# Designing a nanobody against Bacillota acylphosphatase

Target, acylphosphatase from Bacillota: MITLQLNVYGFVQGVGFRFFTQRLADSYGDLTGFVKNEMDGSVTIEVRGPKQSVMKFVEDVKRSPAPSGHVDRVSITEIVDEKSYNGFKVIGY

Starting nanobody, numbered sequentially along the chain: QVQLQESGGGLVQAGGSLRLSCAVSGSTFIFDFMGWYRQAPGKQREFVASISSDGSAGYRDSVKGRFTISRDNAKNTVYLQMNSLKPEDTAVYYCNAIRLLRLGSGRPNNYWGQGTQVTVSS

Predicted starting complex, target first:
């Protein structure tokens, strides 16, 4: 089990990015975390699960889960602290 | 050839309601997502709502609680019920349908309608 924080930059707000990201995460069956819009126009994702599922999810995010969106850059940080999540949630501002 | 045809747009006073429909022709398969986007003059196209084949729905924050998306898979049709309309909802509304790519298939199948005008007067 690993936990990653993704900071996602690009055309990622106003395009349904949070909805499609949640649908993508749920399609794995074994991912938890959240997706959140940030005030600077970026999106933050925290994702926890088996390493294989998490790493595949990261690659899918880079290709933009939202059809009208575009991902320019993803910064990845491992969260080593013990965190738990209830499902994969969309969070507002 | 897959085609999406929107209907139900028009002129309405603020506080009013409209129901948009979008029918798919040229295919009987069930799209993974159907949804609505809108574009006002001089602005970028923006997400309004989307609904998956299993009925999970998501909304733009500014329309949540006022708009409801639904779909009828048997009719291959998606609907947008728009209540409590505001002048800022004025835009051309576009229907969108997405068939997820399968491994090795190439480009995603992402289909758009021609758009229907919604005008909300104050």
């Amino acid at each position: 089990m690993i936990t990653l924080q993704l900071n996602v930059y690009g055309f990622v707000q106003g395009v349904g990015f949070r909805f499609f990201t949640q649908r993508l995460a749920d399609s794995y069956g074994d991912l938890t975390g959240f997706v959140k819009n940030e005030m600077d126009g970026s999106v933050t994702i925290e994702v926890r699960g088996p390493k294989q599922s998490v790493m595949k999810f990261v690659e899918d995010v880079k290709r933009s889960p939202a059809p009208s969106g575009h991902v320019d850059r993803v910064s990845i940080t491992e969260i080593v602290d013990e965190k738990s999540y209830n499902g994969f949630k969309v969070i507002g501002y | 050839q897959v085609q999406l045809q929107e209907s139900g747009g028009g002129l309405v006073q603020a506080g009013g309601s409209l129901r948009l429909s979008c029918a798919v022709s040229g295919s009987t398969f069930i799209f993974d997502f159907m949804g609505w986007y809108r574009q006002a003059p001089g602005k970028q196209r923006e997400f309004v709502a989307s609904i998956s084949s299993d009925g999970s729905a998501g909304y733009r924050d500014s329309v949540k609680g006022r708009f409801t998306i639904s779909r009828d898979n048997a009719k291959n049709t998606v609907y947008l019920q728009m209540n409590s309309l505001k002048p800022e909802d004025t835009a051309v509304y576009y229907c969108n349908a997405i068939r997820l790519l399968r491994l090795g298939s190439g480009r995603p199948n992402n289909y758009w309608g021609q758009g229907t005008q919604v005008t909300v007067s104050s």

All structures and binding effects here are computed, not measured, and may be mistaken.

## CDR1 and CDR2 around target F19

What does G58F do in the binder's CDR2?

Prediction: The variant ranks far lower than the starting design, which remains the incumbent. G58 only grazes target F19, and with phenylalanine there the binder has no reliable placement. The ring may lack room, or the backbone may need glycine's flexibility.

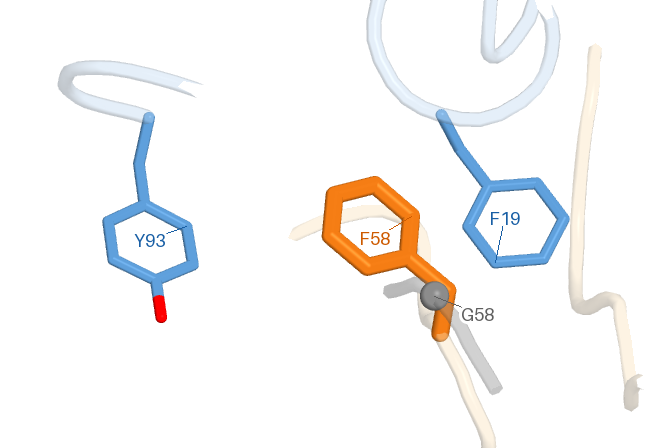
G58F beside target F19 and Y93, with the old side chain gray, the new one orange and target residues blue. Dashes in these pictures mark polar contacts in a single prediction; the text counts only contacts that most of the models share.

How does G58K fare together with N110S in CDR3?

Prediction: The modelled interface deteriorates sharply. Binder G58 and N110 lightly touch target F19 and P67, respectively, and the variant's pose is uncertain. Losing G58 is again a plausible cause, though N110S could contribute.

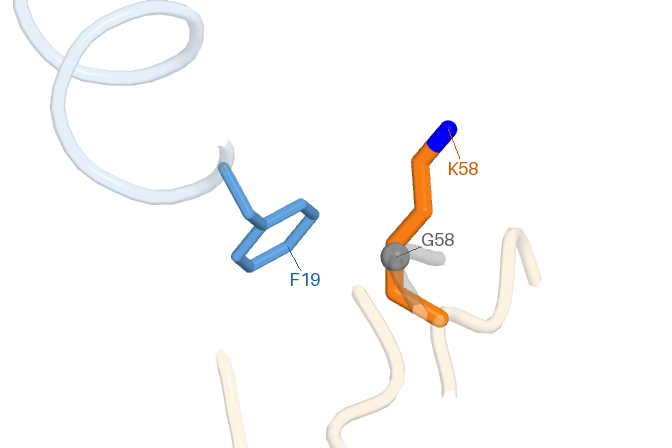
G58K beside target F19.

What follows from F33Y, D54S and N110R?

Prediction: Predicted binding is much weaker, with no dependable pose. In the incumbent, F33 of CDR1 rests against target F19, F20 and R23, while D54 has no lasting contact and N110 skims target P67. A hydroxyl may fit poorly against that largely nonpolar patch, but its effect is not isolated.

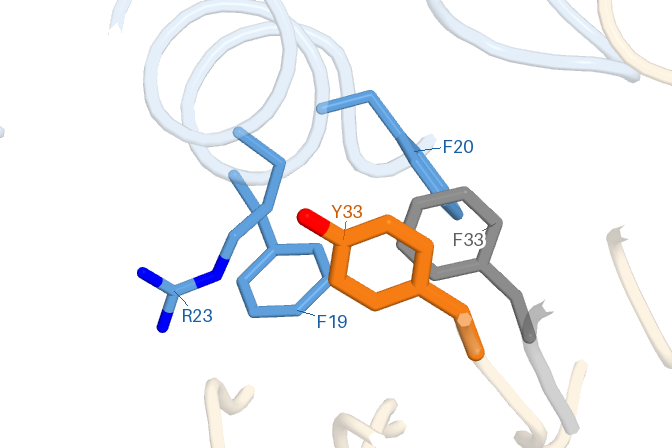
F33Y with target F19, F20 and R23.

What if F33M is paired with I98E?

Prediction: The predicted effect is strongly negative. Binder F33 and I98 both lie against target F20, and I98 also meets target P67. The variant cannot be placed with confidence, perhaps because burying a charge between those rings is costly.

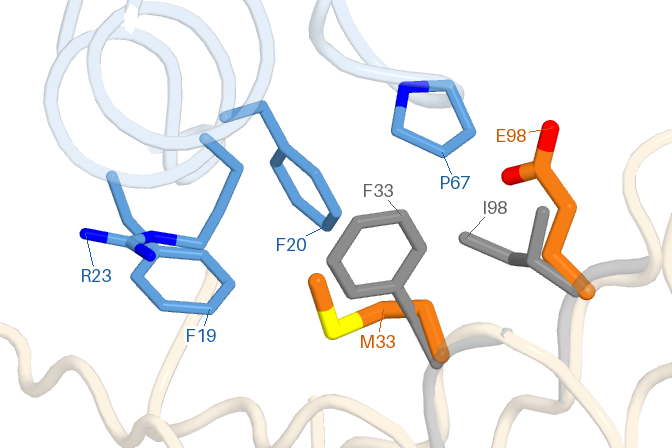
F33M and I98E laid onto the earlier pose, with target F19, F20, R23 and P67.

And F33M with A57L?

Prediction: This variant also ranks far lower, and its pose is unresolved. Binder A57 only brushes target F19, so leucine may crowd the site. Alternatively, flexible methionine may be a poor replacement for the F33 ring.

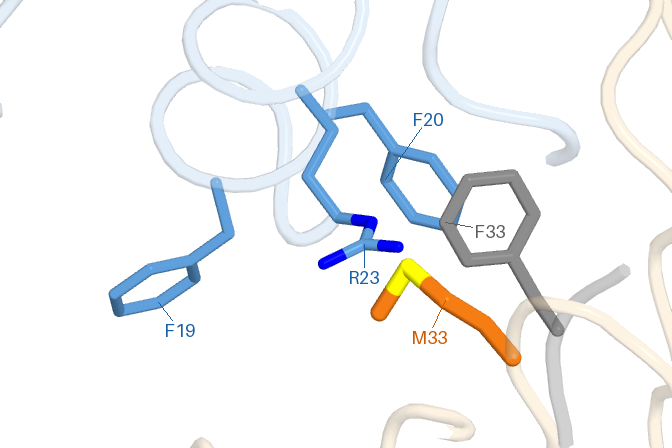
F33M with target F19, F20 and R23.

What does A57S do alone?

Prediction: Predicted binding is essentially unchanged, and the starting design stays. Serine grazes target F19 just as alanine does, suggesting that this position tolerates a small side chain, polar or not.

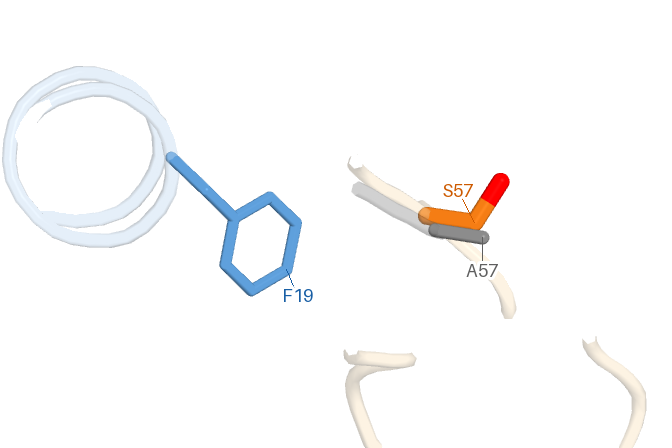
A57S beside target F19.

How do F33I and the CDR3 substitution L103P fare together?

Prediction: The modelled interface improves greatly, and this variant becomes the incumbent. I33 keeps the packing against target F19, F20 and R23. Where L103 had no stable contact, P103 meets target S27 and Y28. Binder L101 also settles against target R23 and L24, and the G104 backbone hydrogen-bonds to target D60. Proline may shape CDR3 to fit these helices, although neither substitution is tested alone.

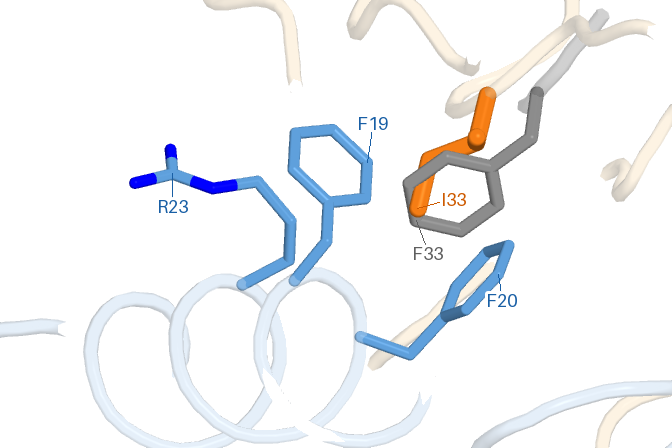
F33I with target F19, F20 and R23.

## The CDR3 loop

What does S105P do nearby?

Prediction: Predicted binding is far weaker than the incumbent's. The S105 backbone hydrogen-bonds to target D60, and the variant has no trustworthy pose. Proline lacks an amide hydrogen and restricts backbone angles, either of which could disrupt that bond.

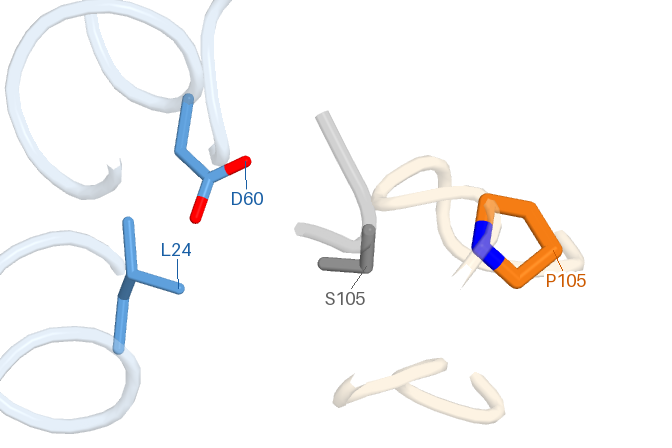
S105P laid onto the earlier pose, with target L24 and D60.

What comes of L101M, S105L and P108L?

Prediction: The variant ranks lower. L105 preserves the backbone bond to target D60, but M101 keeps target L24 while losing R23, and L108 gives up proline's contact with target P65. Binder R107 loses its hydrogen bonds to the target backbone at P67 and G69. New bonds from binder G104 to target Y28 and R63 apparently do not compensate.

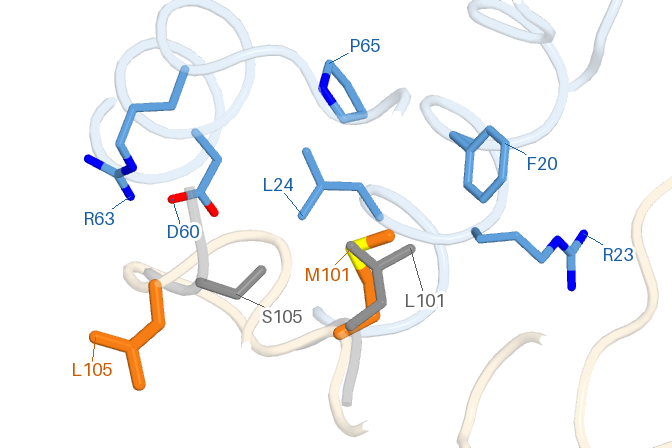
L101M and S105L with target F20, R23, L24, D60, R63 and P65.

What is the effect of I98T?

Prediction: The predicted effect is negative. The smaller, more polar threonine holds target F20 but loses P67. Binder L100 and W112 gain contacts, while L101 leaves target R23 and L24, and P103 leaves target S27. In this setting, the rearrangement seems to cost more than it returns.

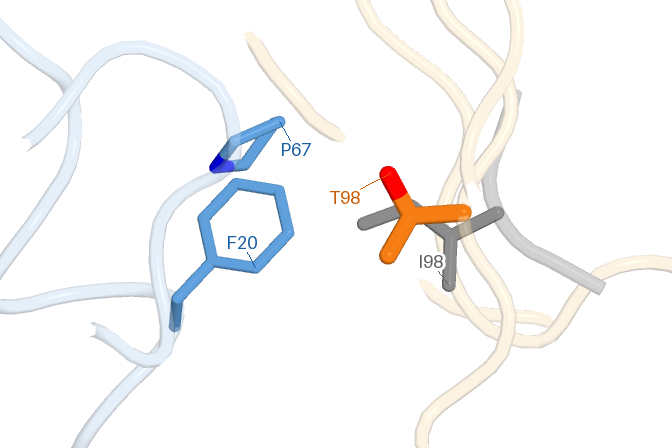
I98T with target F20 and P67.

## CDR2 beside target F19 and R23

How does the interface respond to S52W?

Prediction: The modelled interface deteriorates severely. Binder S52 sits at the fringe of target F19 and R23, and no convincing pose emerges with tryptophan. The large ring probably does not fit: a light contact need not mean spare room.

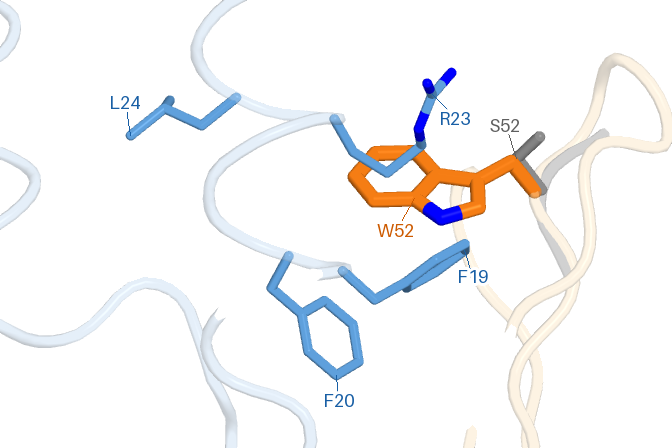
S52W laid onto the earlier pose, with target F19, F20, R23 and L24.

What about S50G?

Prediction: Predicted binding is stronger, and S50G is carried forward. Serine packed against target F19, whereas glycine hardly reaches it. Binder framework residue F47 now meets F19, so removing the side chain may let the aromatic rings come together.

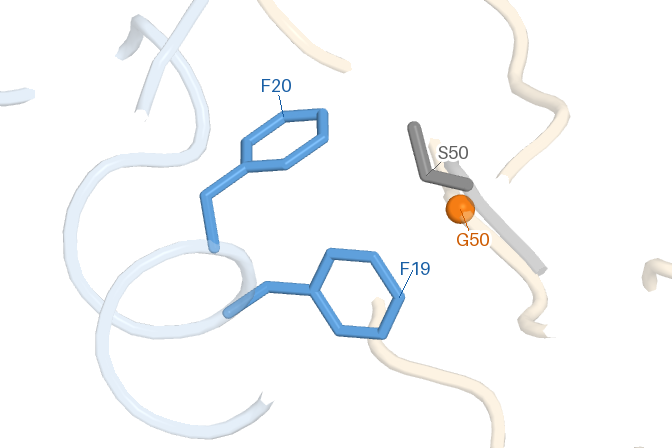
S50G with target F19 and F20.

What happens with S56K, N96L and R102K?

Prediction: The variant ranks higher and becomes the incumbent. Glancing contacts turn into packing: binder K56 against target R23, L96 against target P67, and K102 against target L24 and Y28. Binder Y37 also meets target V15 and hydrogen-bonds to its backbone. Added hydrocarbon contact may outweigh the repulsion between K56 and R23, but no single substitution can take the credit.

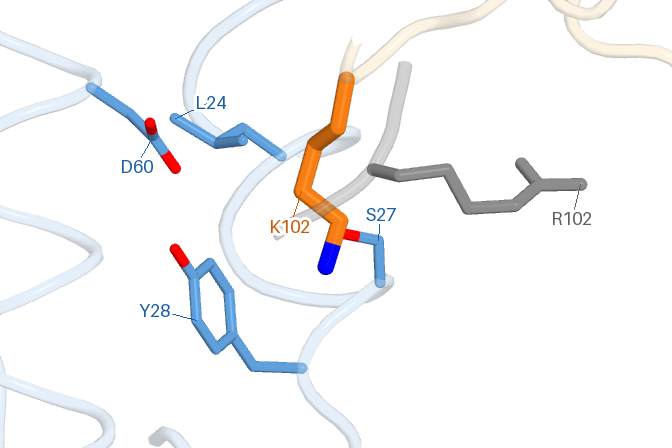
R102K with target L24, S27, Y28 and D60.

## CDR2 and CDR3 around target F20, L24 and P67

Where do I51G, L101Y and N110R leave the design?

Prediction: It ranks far lower. Y101 adds packing against target F20 and hydrogen-bonds to the target backbone at F20 and P65, while R110 engages target P67. However, binder I98 loses target P67, and K102 loses target L24. Position 51 skims target F19 either way. The contacts do not explain so large a drop; I51G may weaken the nanobody's own core.

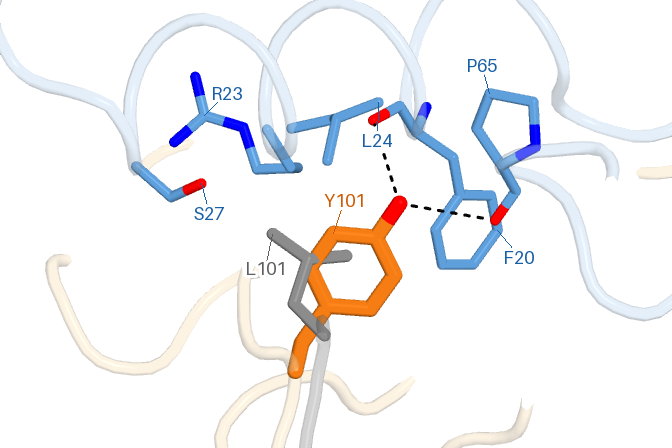
L101Y with target F20, R23, L24, S27 and P65.

How does G50L fare with L101H?

Prediction: The predicted effect is strongly negative. L50 presses against target F19 and F20, but binder F47 loses F19, and binder D61 loses its salt bridge to target R18. H101 only brushes target L24 and D60, where leucine packed against R23 and L24. Bulk at 50 may displace F47, consistent with S50G, though the more polar histidine may also matter.

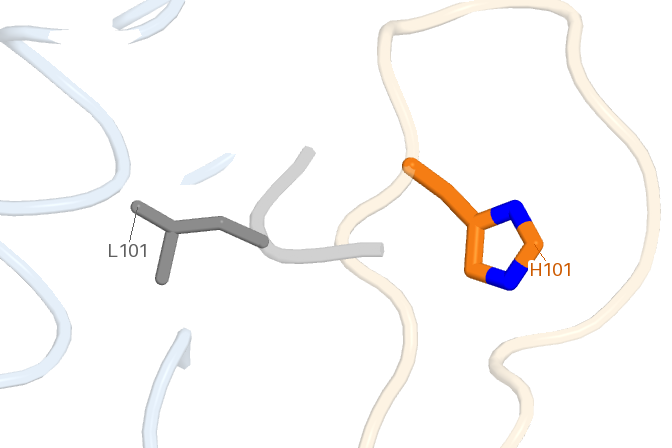
L101H, with the old binder laid onto the new pose and no target residue near enough to draw.

What do S52E, K56R and L101I do together?

Prediction: Predicted binding is weaker. E52 forms a salt bridge with target R23, as does binder D32, and R56 leaves R23 for target Q22 and a salt bridge with D26. I101 retains leucine's contacts. Yet E52 also lies near the negative target D26, and binder K102 loses target L24. Repulsion and the cost of stripping water from charges may offset the new pairs.

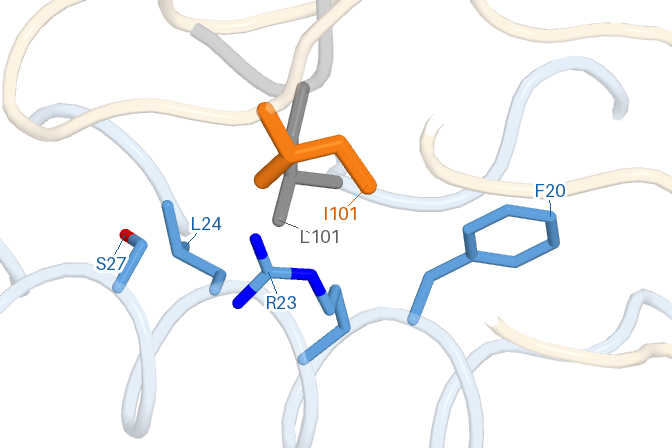
L101I with target F20, R23, L24 and S27.

What does I98T do on the present incumbent?

Prediction: The modelled interface improves, and the substitution is kept. T98 again holds target F20 and loses P67, and binder L100 again meets target R23. This time L101, on leaving R23, gains target D60 and R63, while K102 loses target L24. The intervening substitutions may allow a more favorable CDR3 arrangement, which would explain the reversal.

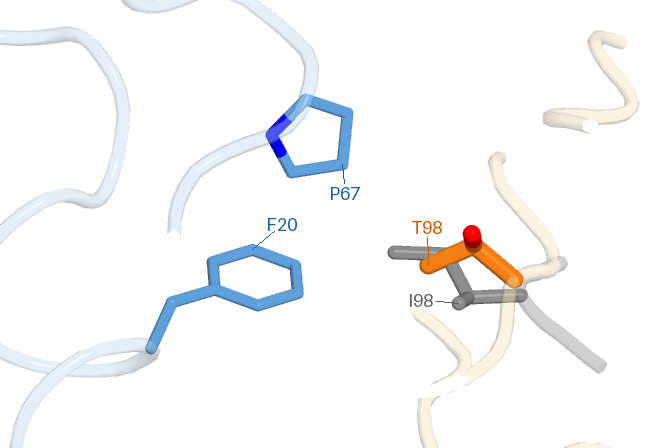
I98T beside target F20 and P67.

## The whole interface

The best design carries F33I, S50G, S56K, N96L, I98T, R102K and L103P, and its predicted binding is far stronger than that of the starting design.

Final sequence: QVQLQESGGGLVQAGGSLRLSCAVSGSTFIFDIMGWYRQAPGKQREFVAGISSDGKAGYRDSVKGRFTISRDNAKNTVYLQMNSLKPEDTAVYYCLATRLLKPGSGRPNNYWGQGTQVTVSS

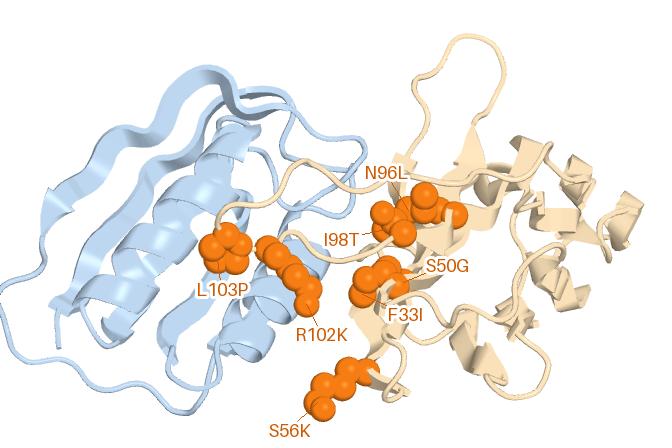
The final complex, with the target pale blue, the binder pale orange and side chains that differ from the start as orange spheres.

The predictions favor hydrophobic cover for target F19, F20 and R23, supplied by binder I33, aromatic F47 and L100, with K56 alongside R23. The framework also carries the interface: Y37 and F47 hydrogen-bond to the target backbone at V15 and G14, Q44 meets target F11, and acidic D61 pairs with target R18.

In CDR3, they favor leucine at 101, against target D60 and R63, and proline at 103, against target Y28 and K56. Binder R107 and the backbones of K102 and S105 hydrogen-bond to target R63, while N110 covers target P67. Threonine at 98 is favored only in the later background, so a rejected substitution can merit retesting once its surroundings change.

In CDR2, the predictions favor small residues: glycine at 50 and 58, serine at 52, and alanine or serine at 57. They argue against large rings at 52 or 58 and proline at 105. Replacing L101, or introducing M33, Y33 or E98, also looks unfavorable, though these appear only in combinations. Extra salt bridges and hydrogen bonds do not ensure stronger predicted binding when existing packing is lost.